The surface that the binder covered was a face of beta strands, with their adjoining loops, on a ferrous iron transporter FeoA domain-containing protein from Chloroflexota. It mixed hydrophobic side chains with charged ones, and the binder, a helical miniprotein of 87 residues, met it mainly through its third and fourth helices. All structures and outcomes described here were computed, and none was tested by experiment.

Target sequence: MTPPESGKIPASLRRAIETAPQQPLDAIVRVRSADDETQSRLEAAGLTVRYRLNLVPQFVVTGPGQALLSLADAEWLVGVEVDRSVHTWQ

Starting binder sequence: SAYENALKGMSAAEMRAQPNKVVDYFAYVAYSQGNPYAQRIIRIVAKILDPGKKAVVSRREMRILRRLARNSAQLRRAVRHLEKLLP

This is the structural model for those sequences.
Amino acid sequence: MTPPESGKIPASLRRAIETAPQQPLDAIVRVRSADDETQSRLEAAGLTVRYRLNLVPQFVVTGPGQALLSLADAEWLVGVEVDRSVHTWQ
Amino acid sequence: SAYENALKGMSAAEMRAQPNKVVDYFAYVAYSQGNPYAQRIIRIVAKILDPGKKAVVSRREMRILRRLARNSAQLRRAVRHLEKLLP
């Protein structure tokens, strides 16, 4: 079964990112394993890793939405959730 | 598990100094409970502990944290410490 929303990045999120691809977003990235290699791949894509969660394999990140899109097909990516309801991204 | 006492004895200042440990623990508890607000809880705790920003946390968001903590004295104390970090 694929992650919630078909594909790892929901179509509505993809469209929002494509409208403003450089706009910074706060996101939770769900992954197969929260290991050093996965963290390095997130950072290489242009994301800043705020927290690495070990008990649930997730990263709390911030960065441009286009960096999230560049990872859409990565096999280690399970899903992405973005929170834009409270503006804390300054 | 090791995380049953993960935040034991930590002050508010110590929690701010070790934010990854705190966020990880709250995430662990939230997912362990099947809490429907687990991702929201991660975001709330993360923004409270952000050293460079004044967090805006609504009464509803604080209620979500208190409900998460209602059956754990250790976690209730941790939530009280997070409240002290708010303006």

At the outset, binder helix 3 lay along the target's Y51 to Q58, while helix 4 reached the target's I28, R50, Y51, L53, E81 and D83. Each step was made on the running best and compared with it.

The first step combined N20M and D24M in helix 3. N20 had rested against the target's Y51 and hydrogen-bonded to its R52 backbone; D24 had touched the target's L53 and L55 and bonded to the backbone of N54 and L55. The pair's predicted effect was a large impairment. The variant could not be placed reliably on the target. Methionine side chains cannot reproduce those bonds, so an anchor had probably been lost.

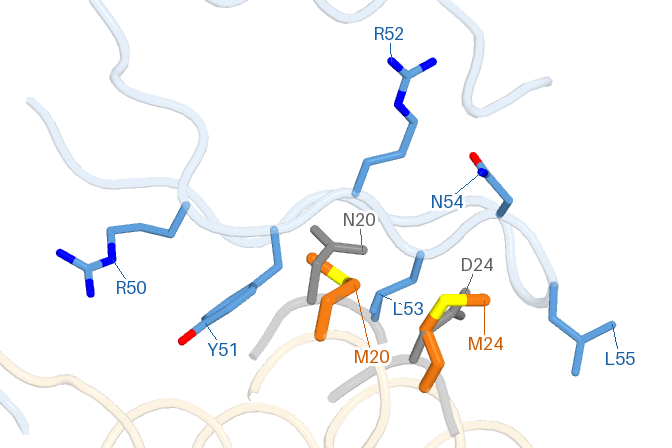
Binder edits N20M and D24M beside target R50 to L55, with old side chains in gray, new ones in orange and target residues in blue. Throughout, dashed lines are the polar contacts of just the one model drawn; the discussion ignores those that don't recur across predictions.

D24K came next, with D50Y in helix 4. D24 had held the target's backbone, and D50 had formed a salt bridge with the target's R50. The binder ended up binding far worse in the prediction. Again no trustworthy pose emerged. Lysine cannot accept hydrogen bonds from backbone NH groups and tyrosine lacks the charge for a salt bridge, so either edit could have been responsible.

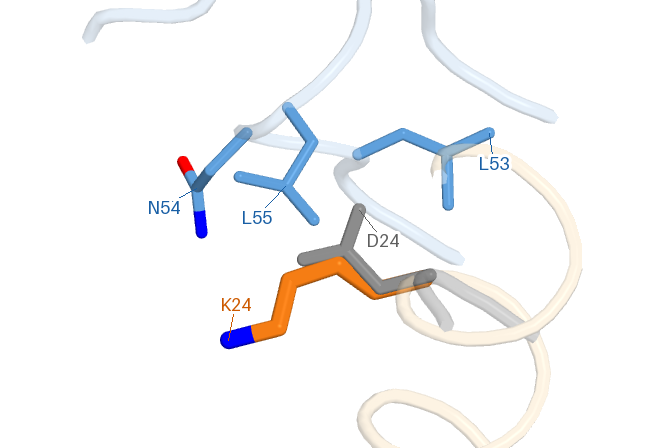
D24K, laid onto the earlier design's pose, beside target L53, N54 and L55.

Q39N and I42Y changed helix 4, where Q39 had met the target's I28 and E81, and I42 its I28 and L53. The computed result was weaker binding. N39 kept only I28, while Y42 touched I28 and V60 and hydrogen-bonded to the target's D83. The pose shifted, and the binder's R43 lost its hold on I28 and the E81 backbone. The larger ring may have displaced the helix, though the shorter N39 could also have contributed.

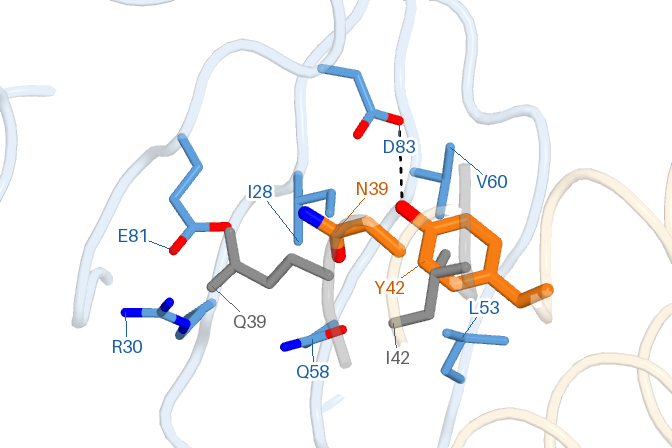
Q39N and I42Y among target I28, L53, V60, E81 and D83.

R43M replaced an arginine that had leaned on the target's I28, hydrogen-bonded to its E81 backbone and formed a salt bridge with its D83. Engineered into the running best, it was predicted to tighten binding greatly, and it was carried forward. M43 nestled among the target's D26, I28, V60 and D83. The hydrophobic I28 and V60 apparently suited a flexible, nonpolar side chain better than a charged one, whose polar bonds may not have repaid the cost of shedding water.

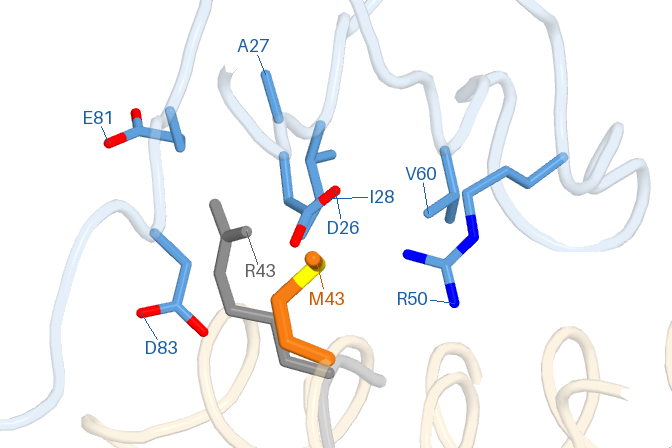
R43M among target D26, I28, V60, E81 and D83.

Y31E was paired with L68V. Y31, in helix 3, had touched the target's V56 and hydrogen-bonded to its Q58; L68, in helix 5, had no lasting contact with the target. In predicted binding the variant was improved, and both edits were kept. E31 preserved those two partners and added a salt bridge to the target's R30, while V68 stayed off the interface. The charge pairing was a plausible cause, but neither edit was tried alone.

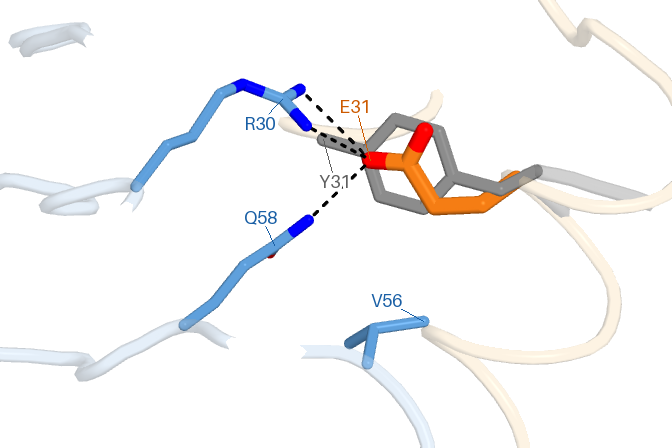
Y31E beside target R30, V56 and Q58.

V56R altered the binder's own V56, a loop residue with no persistent partner on the target. So edited, the binder was expected to bind about as strongly, and the running best stood. The arginine found no partner either, which presumably explained the indifference.

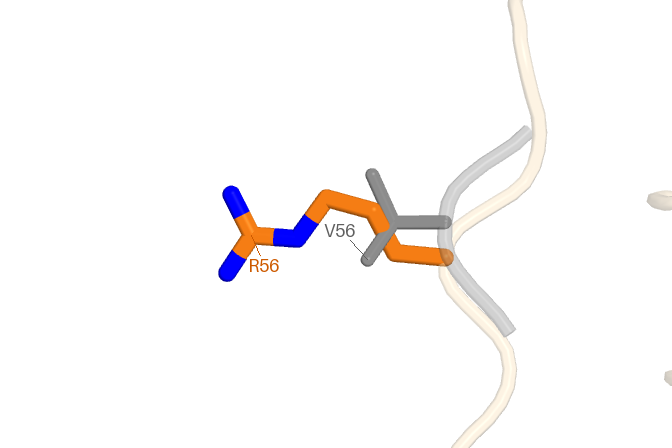
V56R in the binder's loop, with no target residue near enough to be drawn.

The next step joined I42N to K53E. I42 had been lying against the target's I28, and the binder's K53, in a loop, had no regular contact. The prediction was a severe impairment. N42 still touched I28 and hydrogen-bonded to the target's Q58, and E53 remained unengaged, but the binder's M43 lost V60 and its N20 lost the backbone bond. A polar amide was probably a poor neighbor for I28, although the charge reversal could not be excluded.

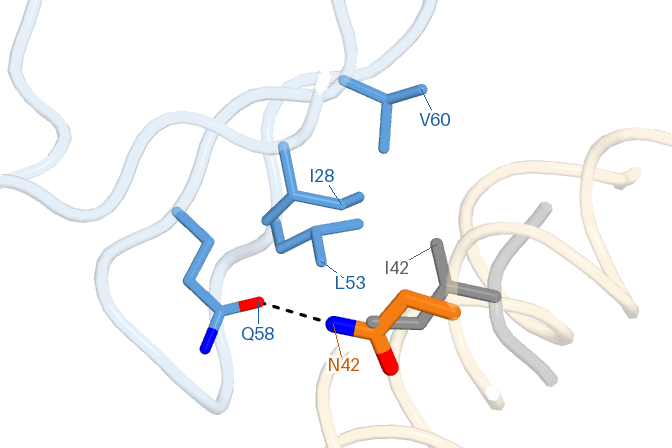
I42N among target I28, L53, Q58 and V60.

I42P and K47W both fell in helix 4, where I42 had contacted the target's I28 and K47 had only grazed its R50. With these edits, the modelled binder ended up binding much worse. P42 retained I28, W47 met the target's D83, and the binder's V56 and E61 picked up the target's R84, while Q39 slipped off I28. Proline lacks the backbone NH that a helix needs, so distortion may have outweighed the new contacts; the bulky tryptophan may also have played a part.

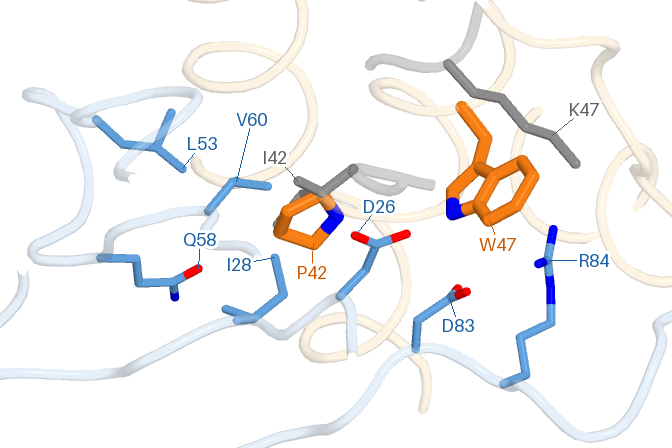
I42P and K47W near target D26, I28, V60, D83 and R84.

E31L and D50N removed two of the binder's acids. E31 had engaged the target's R30, V56 and Q58, and D50 had paired with its R50. Weaker binding was computed. L31 kept only V56, and N50 merely brushed R50. The loss of both salt bridges and the Q58 hydrogen bond offered a likely explanation, without showing which mattered most.

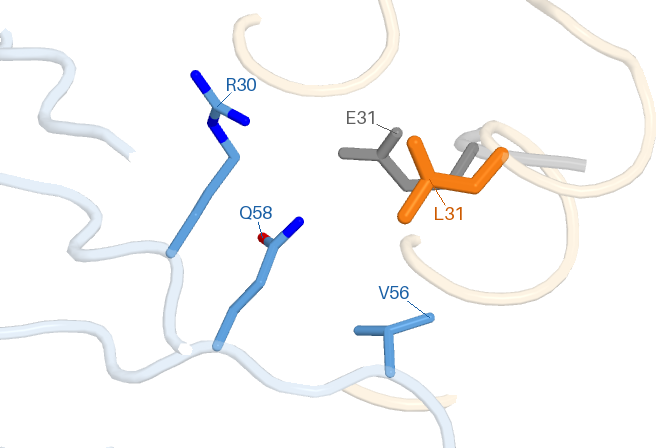
E31L beside target R30, V56 and Q58.

N20M was then combined with D24F, at the two residues that had bonded to the target's backbone at R52, N54 and L55. Introduced into the running best, they were predicted to loosen binding greatly. The binder adopted a different pose, with M20 against the target's L55 and F24 making no sustained contact. Those backbone bonds had probably helped to set the position of helix 3, a task that nonpolar bulk could not take over.

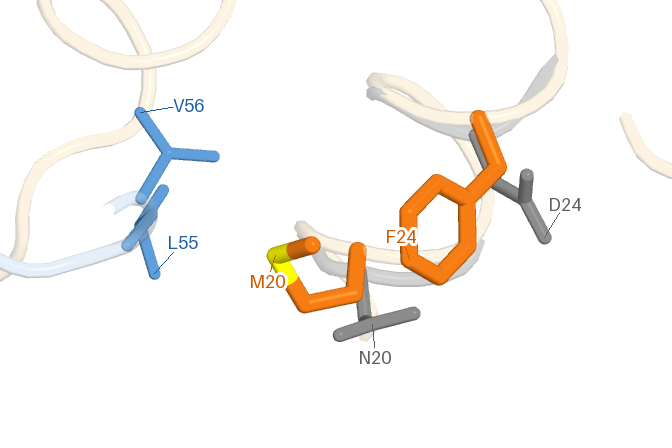
N20M and D24F, with the old binder laid onto the new pose, near target L55 and V56.

D24P and Y28Q followed. D24 had gripped the target's L53 to L55, and the binder's Y28 had rested on L55. The variant's predicted binding was badly impaired. Q28 still reached L55, but P24 touched only L53, and the binder also lost N20's backbone bond and E31's salt bridge. Proline removed the hydrogen-bonding carboxylate and may have bent the helix, making it the likelier culprit.

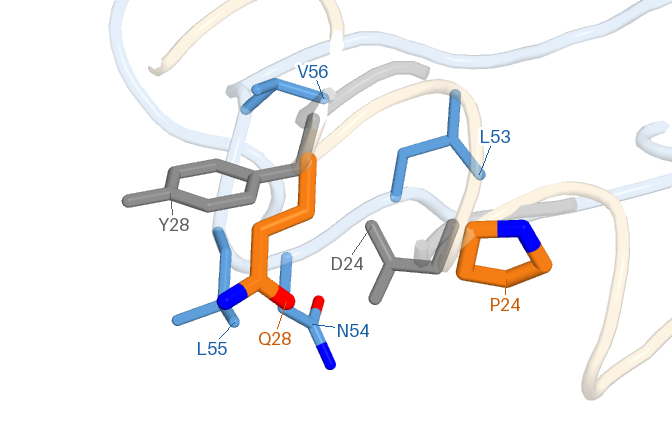
D24P and Y28Q beside target L53 to V56.

A27L enlarged a helix 3 alanine that had made only glancing contact with the target's L53 and V56. Edited this way, the binder was expected to bind far less strongly. No dependable pose was found. The alanine's light contact probably reflected a close approach of the helix, with too little room for leucine.

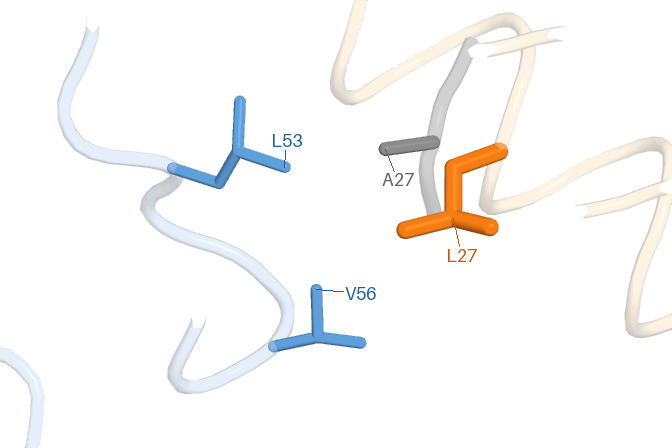
A27L beside target L53 and V56.

N20L was tried with R40P. N20 had touched the target's Y51 and bonded to its R52 backbone, while R40, in helix 4, had skimmed its S85. The predicted effect was a probable wash, and neither edit was kept. L20 lay against the target's Y51 and L53, P40 had no firm contact, and the binder's V23 and A46 lost L53 and Y51, respectively. N20's hydrogen bond thus seemed replaceable, which cast suspicion on position 24 in the earlier N20M pairs.

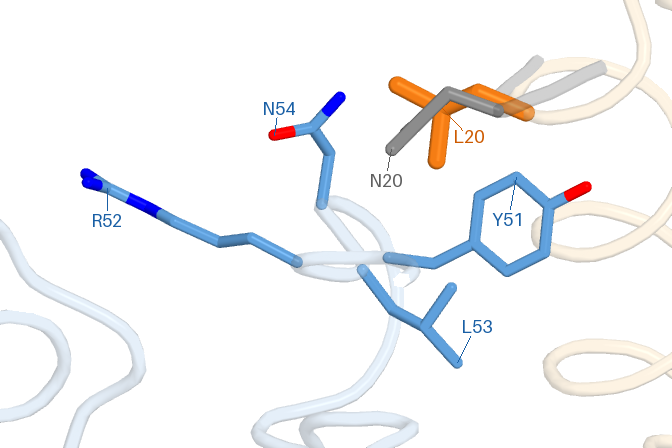
N20L beside target Y51 to N54.

P51L, at the end of helix 4, was combined with V56R in the loop beyond. Neither of the old binder residues had maintained contact with the target. The binder ended up with better predicted binding, and both edits were carried forward. L51 met the target's W89 and R56 its H87, extending the interface to the target's C-terminal tail. The binder's Q39 gained a hydrogen bond to Q58, although E31 lost its salt bridge. Since V56R alone had changed little, leucine against the tryptophan ring probably drove the gain, perhaps with the arginine's help.

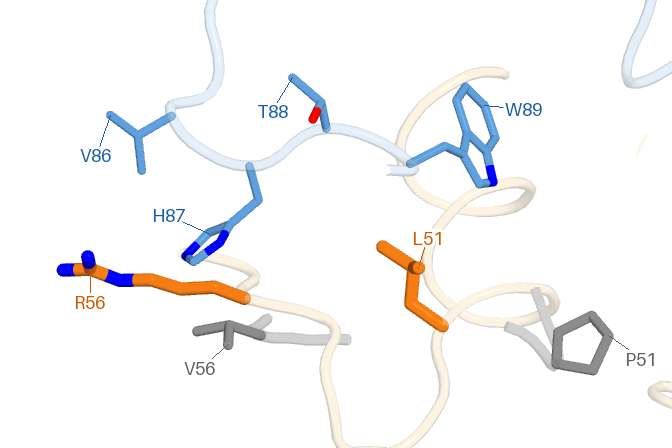
P51L and V56R beside target V86, H87, T88 and W89.

M43R restored arginine where methionine had by then been touching the target's D26, A27, I28, V60, D83 and W89. Much weaker binding was computed. R43 kept only I28 and D83, and the binder's K47 lost a salt bridge to D26, though E31 regained R30. This reversal, made on its own, strengthened the inference that the site favored a nonpolar side chain.

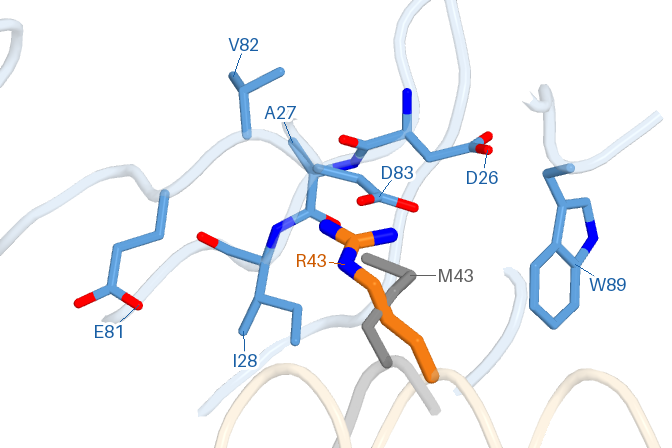
M43R among target D26, A27, I28, D83 and W89.

Y28F and R56K were conservative edits, at binder residues that had touched the target's L55 and H87, respectively. In the running best, they were predicted to leave binding roughly as it was, and they were not adopted. F28 and K56 kept the same partners, suggesting that neither the tyrosine's hydroxyl nor the arginine's guanidinium was essential.

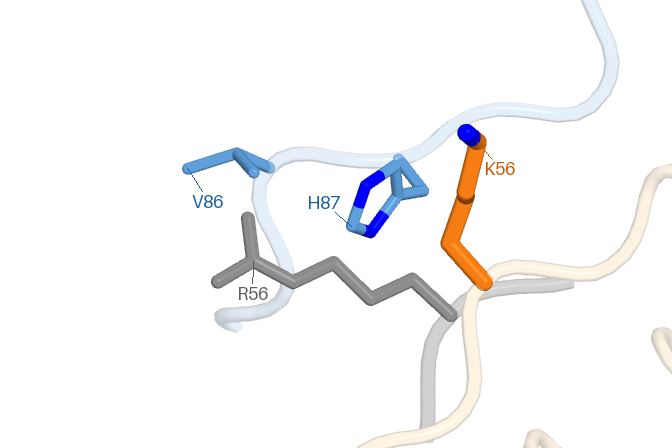
R56K beside target V86 and H87.

Y28Q on its own replaced the binder's ring against the target's L55. Predicted binding was essentially unchanged, and the running best stayed. Q28 still touched L55, now joined by the binder's Y25, while its E61 came near the like-charged target D83. Position 28 evidently needed no aromatic ring, which pointed again to D24P in the earlier pair.

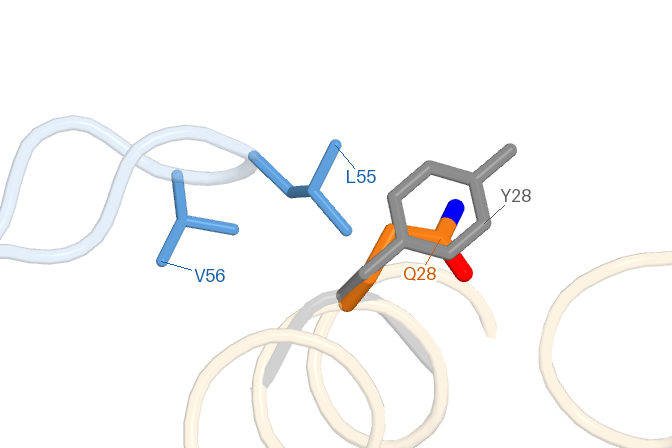
Y28Q beside target L55 and V56.

The best design overall carried Y31E, R43M, P51L, V56R and L68V. It had a confidently modelled interface and was predicted to bind far better than the starting design.

Final binder sequence: SAYENALKGMSAAEMRAQPNKVVDYFAYVAESQGNPYAQRIIMIVAKILDLGKKARVSRREMRILRRVARNSAQLRRAVRHLEKLLP

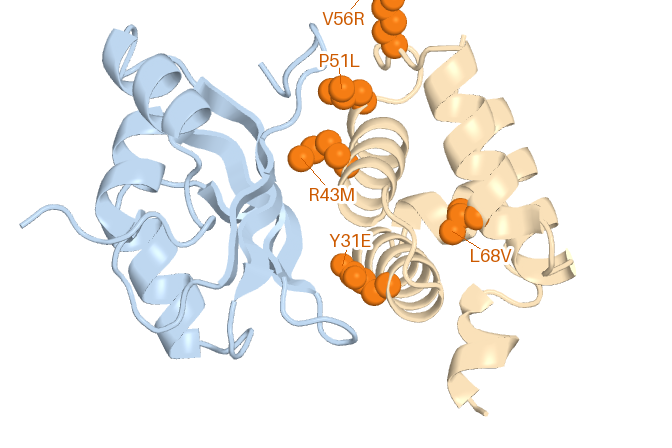
The whole final complex, with the target in pale blue, the binder in pale orange and the side chains that differ from the start as orange spheres.

On helix 4, the predictions favored methionine over arginine at binder position 43, among the target's I28, V60 and W89, with isoleucine retained at 42 against I28 and L53. They favored reaching the target's tail, with leucine at 51 against W89 and either arginine or lysine at 56 beside H87. Around this hydrophobic center, the binder's K47 paired with the target's D26 and D83, and its D50 hydrogen-bonded to Y51 and W89.

On helix 3, the predictions favored aspartate at 24 for the target's N54 and L55 backbone, a small alanine at 27, and glutamate at 31 for the target's Q58, even without a lasting salt bridge to R30. Binder positions 20 and 28 appeared more forgiving. The changes to avoid were arginine at 43, leucine at 27 and the removal of both acids at 31 and 50. Every replacement tried at 24 or 42 also lowered predicted binding, although each came with a second edit.